# Side-chain requirements for a minibinder against a DUF985 domain-containing protein

A site that combines exposed backbone, aromatic surface and charged groups poses a problem of chemical matching. A binder must cover the nonpolar patches while supplying partners for the polar groups it removes from water. Here the problem is posed by a DUF985 domain-containing protein from Alphaproteobacteria, and the candidate is a 93-residue minibinder.

Target sequence: MTATPTAEDIIALLRLEPHPEGGHYRQTWVAETAPGARPSGTCIYFLLKAGERSHWHRVDADEIWLWHAGAPLELSISANDTGPRLDHRLGPDLLGQERPQIIVPAQHWQAARSHGDWTLVSCTVSPGFRFEGFELAAPGVDIP

Starting binder sequence: GKSLEELTELLIKDLEENKYDEHAQMHVMYLYVKEMFDQGFSPKSVRKEFKKVLKESGFSKDEKKLLLKFNKNAIYMLMIIENGDKNFVPKFH

Co-folded model of the target and the binder:
Amino acid sequence: MTATPTAEDIIALLRLEPHPEGGHYRQTWVAETAPGARPSGTCIYFLLKAGERSHWHRVDADEIWLWHAGAPLELSISANDTGPRLDHRLGPDLLGQERPQIIVPAQHWQAARSHGDWTLVSCTVSPGFRFEGFELAAPGVDIP
Amino acid sequence: GKSLEELTELLIKDLEENKYDEHAQMHVMYLYVKEMFDQGFSPKSVRKEFKKVLKESGFSKDEKKLLLKFNKNAIYMLMIIENGDKNFVPKFH
């Protein structure tokens, strides 16, 4: 059996791209659609390391988080910017109340952090992701 | 370094050159806002100047609304990082 891979091993294996300020992802699929039309879906790999946070954001479409490897991930969801937020554990331990698949409804705020050295997920968005529909919460926002 | 007005005019030109490619536009926006922050311009001044130069641009009303959103998102990303949250990771789907 091989040793547990590091985040860097996974990044190299899956050709995840760095953002200039951190984080690693790669868009793996954009649904084929007519020119000018919004794709029916998009999908990325997304990797979070220990201490990294996906800050509160929302998108104008349903998003599914799918756990693949590494530590469980805390996925926090709130219908609005005042809460209450609900914290979910995205992970493989079905008997320990983790779920490997969690749906974030359109326009709901979401935030995430890994509970270990790293977590690898896929995120799908339906209809497909667009920056027009993306909103990042202001610095310092933490939905109670 | 270049003045805030000069940087903003260059940003608008590059956004026009990347019309209809929102990923490129968002990337361009991020890089310019980062440069403005690195030169010491405040988030408020960066936002104000962008609004001013964008108003005089050839973008449509709907395009201006979109670019104002991209500008806000870039400013928020960089403010979060500059405030010492070095582990913030922007997630682009």

All structures and binding effects are computed from modelled interfaces, not measured. In the starting model, binder helix 2 lies against target Phe131, helix 4 follows the target from Glu132 to Pro139, and the C-terminal loop reaches the strands bearing target Phe46, His57 and Glu63. Each design derives from the best sequence so far, called the parent sequence.

1. For the Asp85→Leu variant, predicted binding is about the same as for the parent sequence, which is retained. Binder Asp85, in the C-terminal loop, only grazes target Arg53, and leucine finds no lasting partner. Although the binder's tail gains contacts with target Thr42 and Cys123, the charge at position 85 appears to matter little in this background.

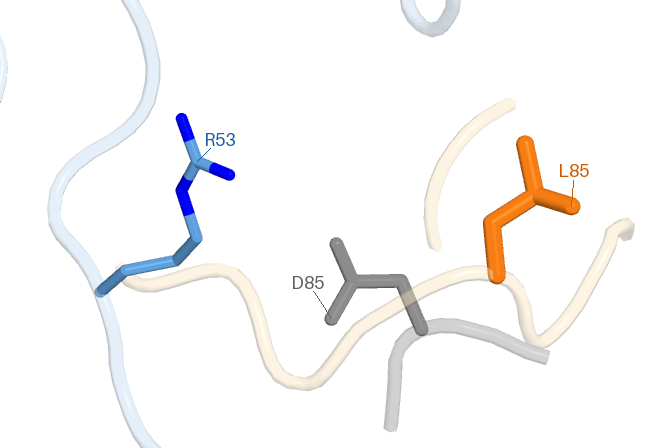
Asp85→Leu near target Arg53, with the old side chain in gray, the new one in orange and the target in blue. Each close-up shows one of several predicted models, with close polar atoms joined by dashes; a bond that most other predictions lack is treated as absent in the text.

2. The Phe70→Tyr substitution is predicted to be roughly neutral for binding and is not kept. Either ring, projecting from binder helix 4, rests against target Phe131. The aromatic contact survives, and the added hydroxyl makes no evident hydrogen bond to the target.

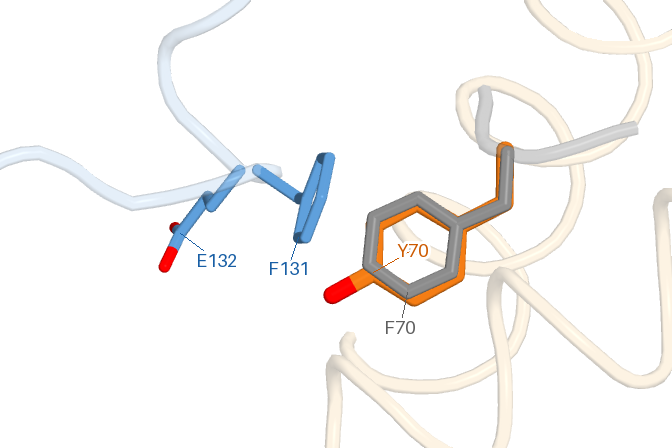
Phe70→Tyr beside target Phe131 and Glu132.

3. Together, Tyr76→His and Ile80→Phe improve modelled target engagement, and both enter the parent sequence. On binder helix 4, Tyr76 lies along target Leu136 to Pro139; histidine gives up the proline contact but hydrogen-bonds to the backbone of Leu136 and Ala138. Binder Phe80 meets target His55 and Pro139, as isoleucine does, with a broader face. Better polar pairing and fuller packing are both plausible, but this design cannot separate them.

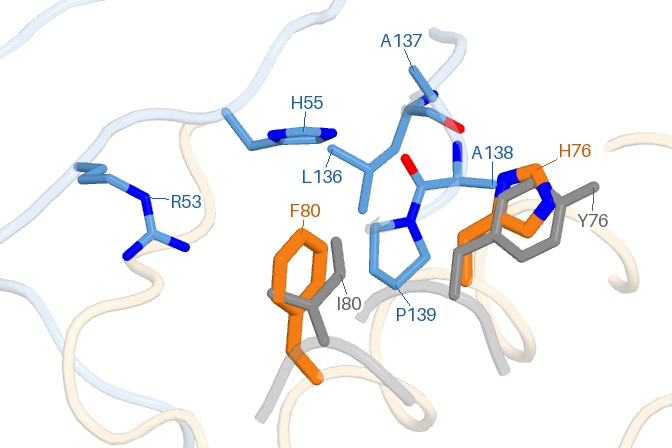
Tyr76→His and Ile80→Phe with target His55 and Leu136 to Pro139.

4. Against the parent sequence, Glu22→Asp is predicted to give a better binder, and it is carried forward. On binder helix 2, Glu22 touches target Arg130 and Phe131 and hydrogen-bonds to the backbone of Phe131 and Glu132, but sits near the negative charge of Glu132. Aspartate keeps only the Phe131 interactions. Being one methylene shorter, it may ease the repulsion while still reaching the backbone.

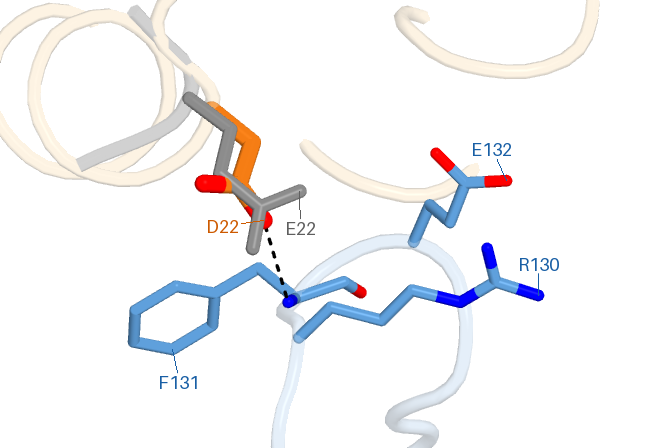
Glu22→Asp with target Arg130, Phe131 and Glu132.

5. The His76→Trp variant is expected to bind far worse, so histidine stays. Tryptophan covers target Leu136 to Pro139 but lacks histidine's backbone hydrogen bonds. Nearby, binder Asn73 loses its bond to target Phe134, while binder Lys69 gains one. The bulky indole seems to disturb the polar fit of helix 4 in a way that extra coverage cannot repay.

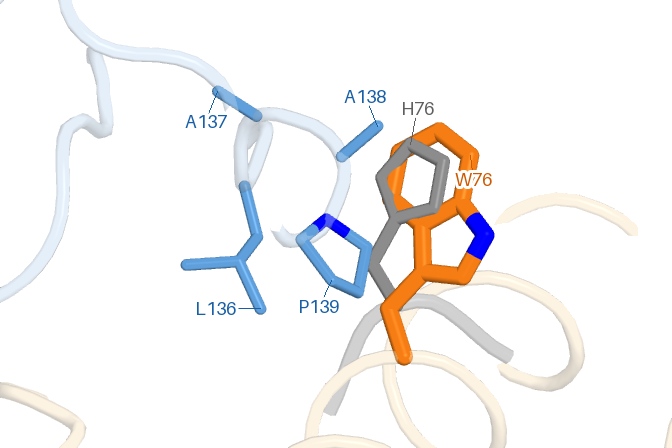
His76→Trp along target Leu136 to Pro139.

6. The Lys91→Ser substitution greatly weakens predicted binding and is discarded. From the binder's tail, Lys91 runs past target Phe46, Trp65 and Cys123, hydrogen-bonds to His57 and forms a salt bridge with Glu63. Serine instead engages target Glu17 and Tyr25. It presumably has neither the length nor the charge to occupy the lysine's pocket.

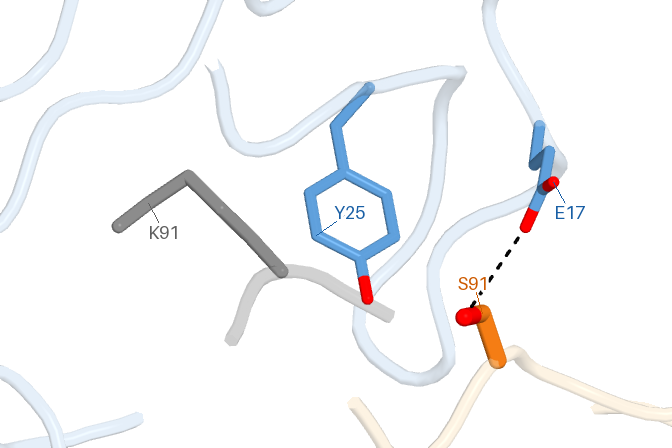
Lys91→Ser with target Glu17 and Tyr25, the old binder superimposed on the new pose.

7. With Lys91→Arg, computed target engagement falls far below that of the parent sequence, which stands. Arginine preserves the interactions with target Phe46, His57 and Glu63 but loses Trp65 and Cys123, and binder His93 loses its hydrogen bonds to target Gln27 and Thr42. Positive charge alone thus seems insufficient; the broad guanidinium group may unsettle the neighbouring tail.

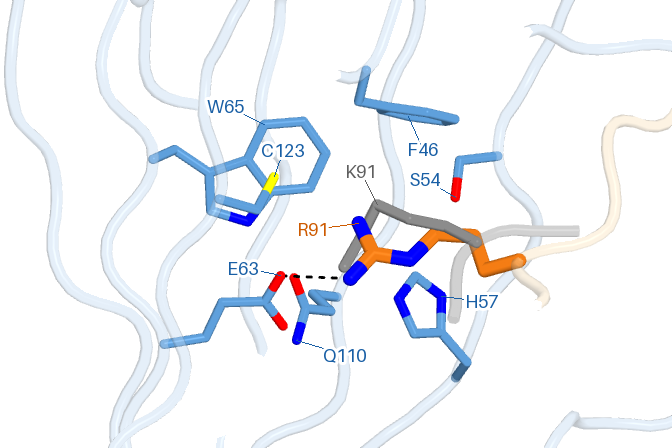
Lys91→Arg among target Phe46, His57, Glu63, Trp65 and Cys123.

8. Relative to the parent sequence, Tyr30→Leu with Asn73→Pro is predicted to give a far poorer binder, and neither is kept. No reliable bound arrangement emerges. In the parent, binder Tyr30 on helix 2 hydrogen-bonds to target Glu21, and binder Asn73 on helix 4 to the backbone of target Phe134 and Leu136. Both replacements remove polar groups, and proline may also distort the helix, but their effects cannot be apportioned.

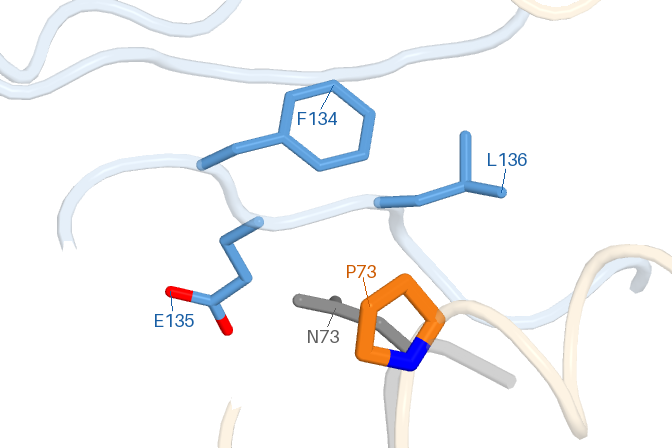
Asn73→Pro beside target Phe134, Glu135 and Leu136.

9. For the Asp22→Met variant, the modelled interface binds worse, and aspartate remains. Methionine touches target Glu132 but forfeits the backbone hydrogen bond and packing at Phe131, which also loses its contact with binder His23. Removing the negative charge is apparently no advantage when the hydrogen bond goes with it.

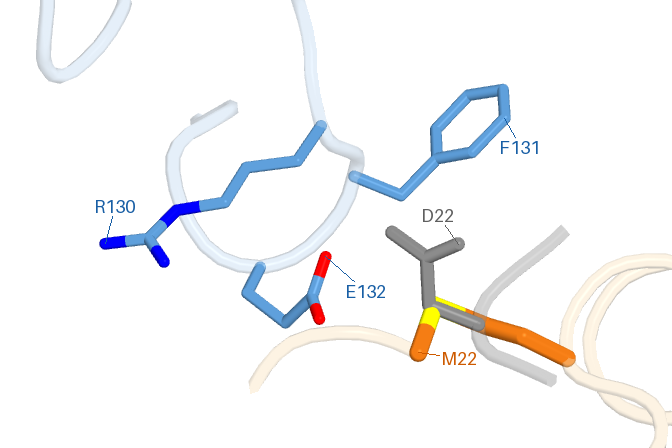
Asp22→Met near target Arg130, Phe131 and Glu132.

10. The Asp85→Glu substitution is predicted to hurt binding and is not adopted. In the present parent sequence, unlike the starting one, binder Asp85 forms a salt bridge with target Arg53. Glutamate loses that pairing and merely brushes target Pro139, suggesting that the longer chain misplaces the carboxylate.

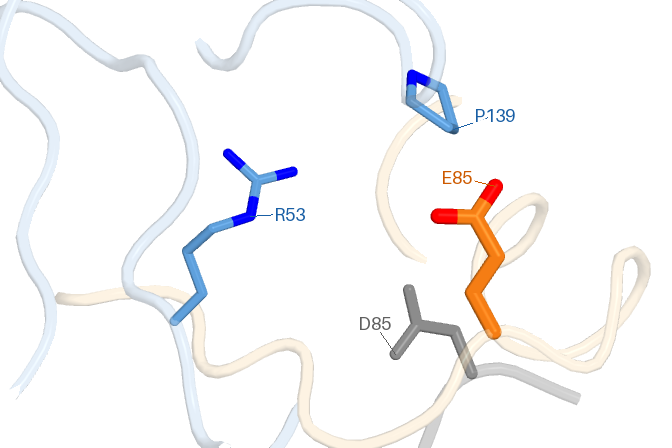
Asp85→Glu with target Arg53 and Pro139.

11. The computed effect of Asn87→Ala is a large reduction in target engagement, so the parent sequence is unchanged. Binder Asn87 sits against target Gly51 and pairs its backbone with that of target Arg53. Alanine makes only glancing contact with target Glu21 and Arg53. Since the lost bond belongs to the main chain, the asparagine side chain probably helps to shape the loop for pairing.

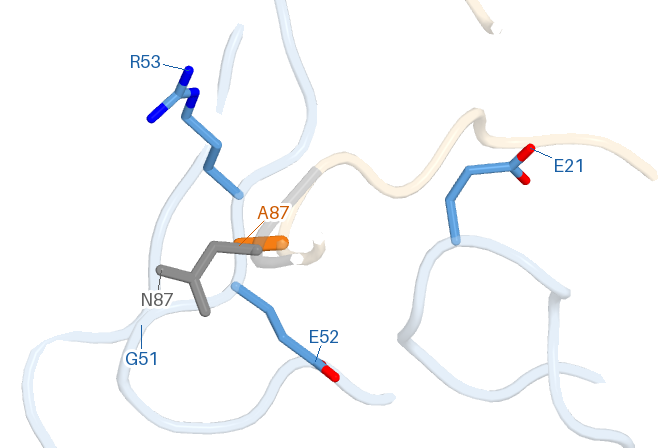
Asn87→Ala near target Glu21, Gly51, Glu52 and Arg53.

12. Against the parent sequence, Lys91→Thr is expected to yield a poorer binder, and lysine is retained. Threonine still touches target Phe46 and His57 and adds a hydrogen bond to Ser54, but it lacks the Glu63 salt bridge and the contacts with Trp65 and Cys123. Partial occupation of the pocket may explain why it costs less than serine.

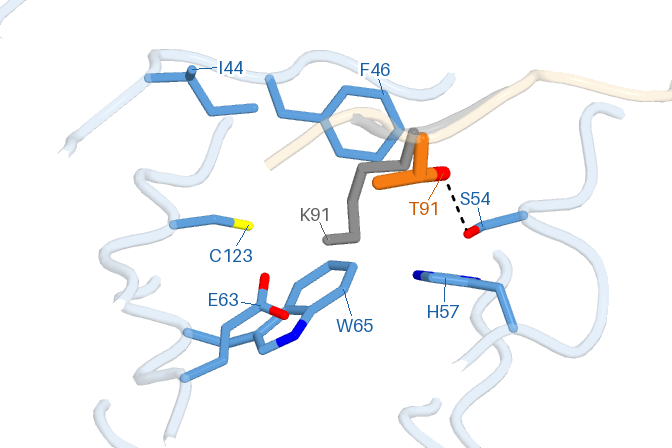
Lys91→Thr among target Phe46, Ser54, His57, Glu63 and Trp65.

13. The Phe80→Ile variant is predicted to bind far worse, so phenylalanine stays. This reversion isolates one substitution from design 3 and shows that binder Phe80 matters in the current background. Both residues contact target His55 and Pro139, so the partners alone do not explain the gap; a flat ring may simply fit them more closely.

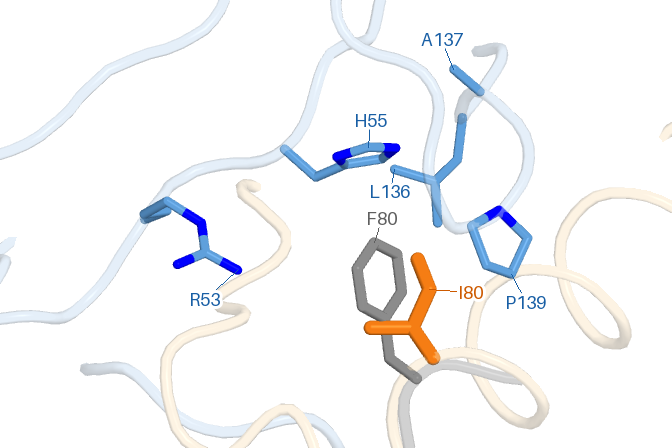
Phe80→Ile with target His55, Leu136 and Pro139.

14. The Asn73→Ser substitution severely impairs predicted binding and is set aside. The binder can no longer be placed on the target with confidence. The amide of binder Asn73 bridges the backbone of target Phe134 and Leu136, a span that serine's short hydroxyl probably cannot cover. The same loss could contribute to the outcome of design 8.

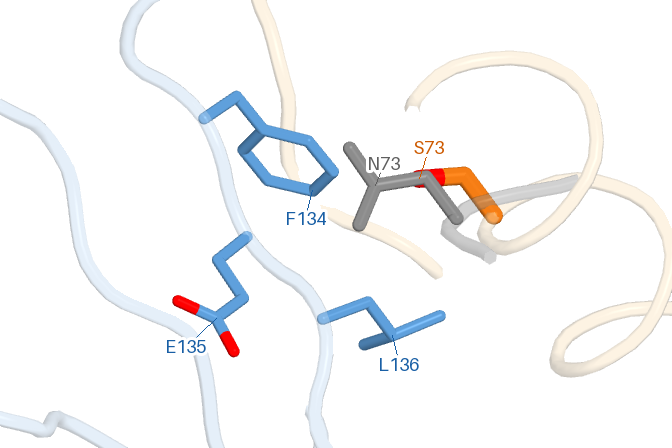
Asn73→Ser beside target Phe134, Glu135 and Leu136.

15. With Asn87→Phe, modelled target engagement is greatly reduced, and asparagine is kept. Phenylalanine makes no persistent contact, so the interactions with target Gly51 and Arg53 disappear, as does the bond from binder His93 to target Gln27. That small and large nonpolar replacements both fare badly supports a conformational role for asparagine.

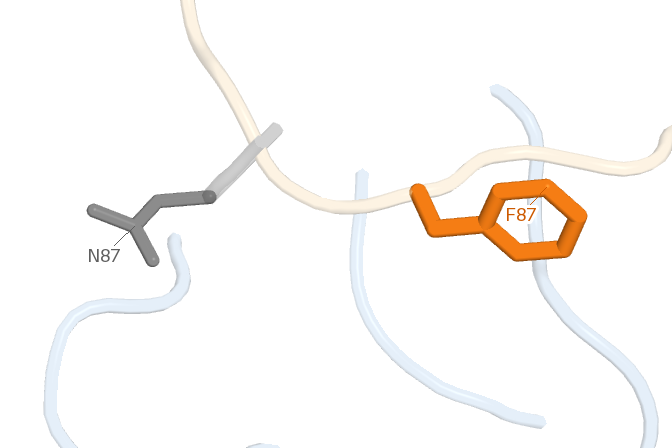
Asn87→Phe, with the old binder superimposed on the new pose and no target residue near enough to draw.

16. Compared with the parent sequence, Ile81→Leu is predicted to make a better binder, and it is carried forward. Ile81, on binder helix 4, touches target Glu21, whereas leucine has no stable target contact. Elsewhere, binder His23 gains target Phe129 and binder Phe70 loses target Glu132. These contacts do not explain the gain, although leucine's greater helix propensity might contribute.

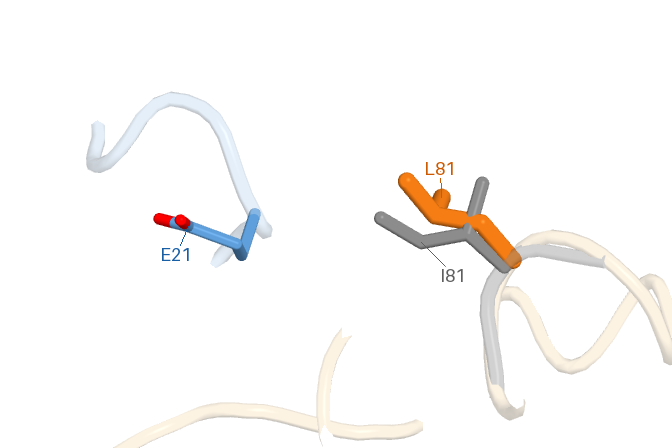
Ile81→Leu near target Glu21.

17. For the His93→Gln variant, computed binding is essentially unchanged, and histidine remains. At the binder's C terminus, glutamine preserves the hydrogen bonds to target Gln27 and Thr42 and most of the packing, while adding bonds to the backbone of target Cys43 and Cys123. The additions may only offset the cost of removing the amide from water.

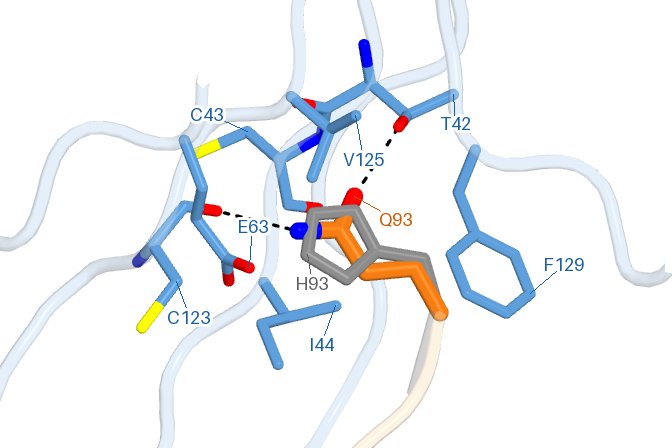
His93→Gln among target Thr42, Cys43, Ile44, Cys123 and Phe129.

18. The Val89→Thr substitution is predicted to hurt binding greatly and is discarded. In the binder's tail, Val89 nestles among target Gly23, Phe46, Leu48 and Glu52 and pairs with the backbone of Arg53. Threonine keeps nearly the same arrangement and hydrogen-bonds to target Glu52. Because the two side chains are similar in shape, the likely penalty is a hydroxyl placed in largely nonpolar surroundings.

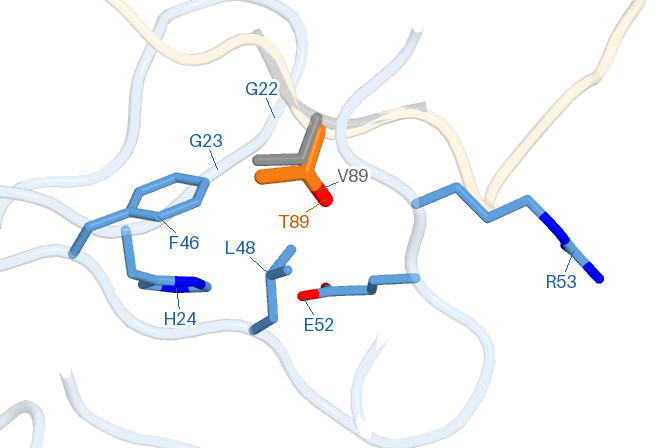
Val89→Thr with target Gly23, Phe46, Leu48, Glu52 and Arg53.

19. Combining Asp22→Leu and Pro90→Tyr sharply reduces predicted target engagement, and neither is adopted. The variant yields no dependable model of the complex. Leucine cannot reproduce the hydrogen bond from the binder's Asp22 side chain to target Phe131, while tyrosine replaces a compact, rigid tail residue lying against target Glu21 and Gly22. Either change, or both, could be responsible.

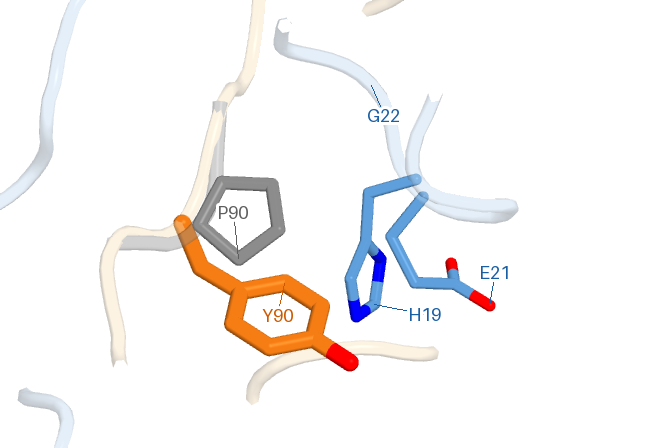
Pro90→Tyr near target His19, Glu21 and Gly22.

The best design overall is design 16, which carries Glu22→Asp, Tyr76→His, Ile80→Phe and Ile81→Leu. It is predicted to bind far better than the starting sequence, and its interface is modelled with confidence.

Final binder sequence: GKSLEELTELLIKDLEENKYDDHAQMHVMYLYVKEMFDQGFSPKSVRKEFKKVLKESGFSKDEKKLLLKFNKNAIHMLMFLENGDKNFVPKFH

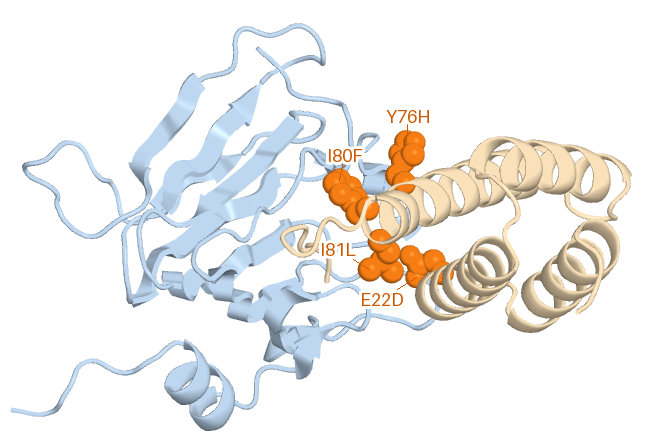
The final complex, with the target in pale blue, the binder in pale orange and side chains that differ from the start as orange spheres.

Along the binder's helices, the predictions favor polar side chains sized to meet exposed target backbone: Asp22 at target Phe131, Asn73 at target Phe134 and Leu136, and His76 at target Leu136 and Ala138. Histidine outperforms tryptophan there, although its advantage over tyrosine is not tested alone. They also favor an aromatic ring at binder position 80, against target His55 and Pro139, and leucine at position 81, for reasons the contacts leave open.

In the binder's tail, the predictions favor Asp85 within reach of target Arg53, Asn87 and a nonpolar Val89 for backbone pairing with that arginine, and lysine specifically at position 91, extending past aromatic residues to target Glu63. Binder positions 70 and 93 tolerate tyrosine and glutamine, respectively. The changes to avoid are a nonpolar residue at 22 or 87, a shorter side chain at 73, excess bulk at 76, a hydroxyl at 89, and a shorter or broader side chain at 91. On this target, even conservative substitutions can carry large predicted costs, and an added hydrogen bond does not by itself signal a gain.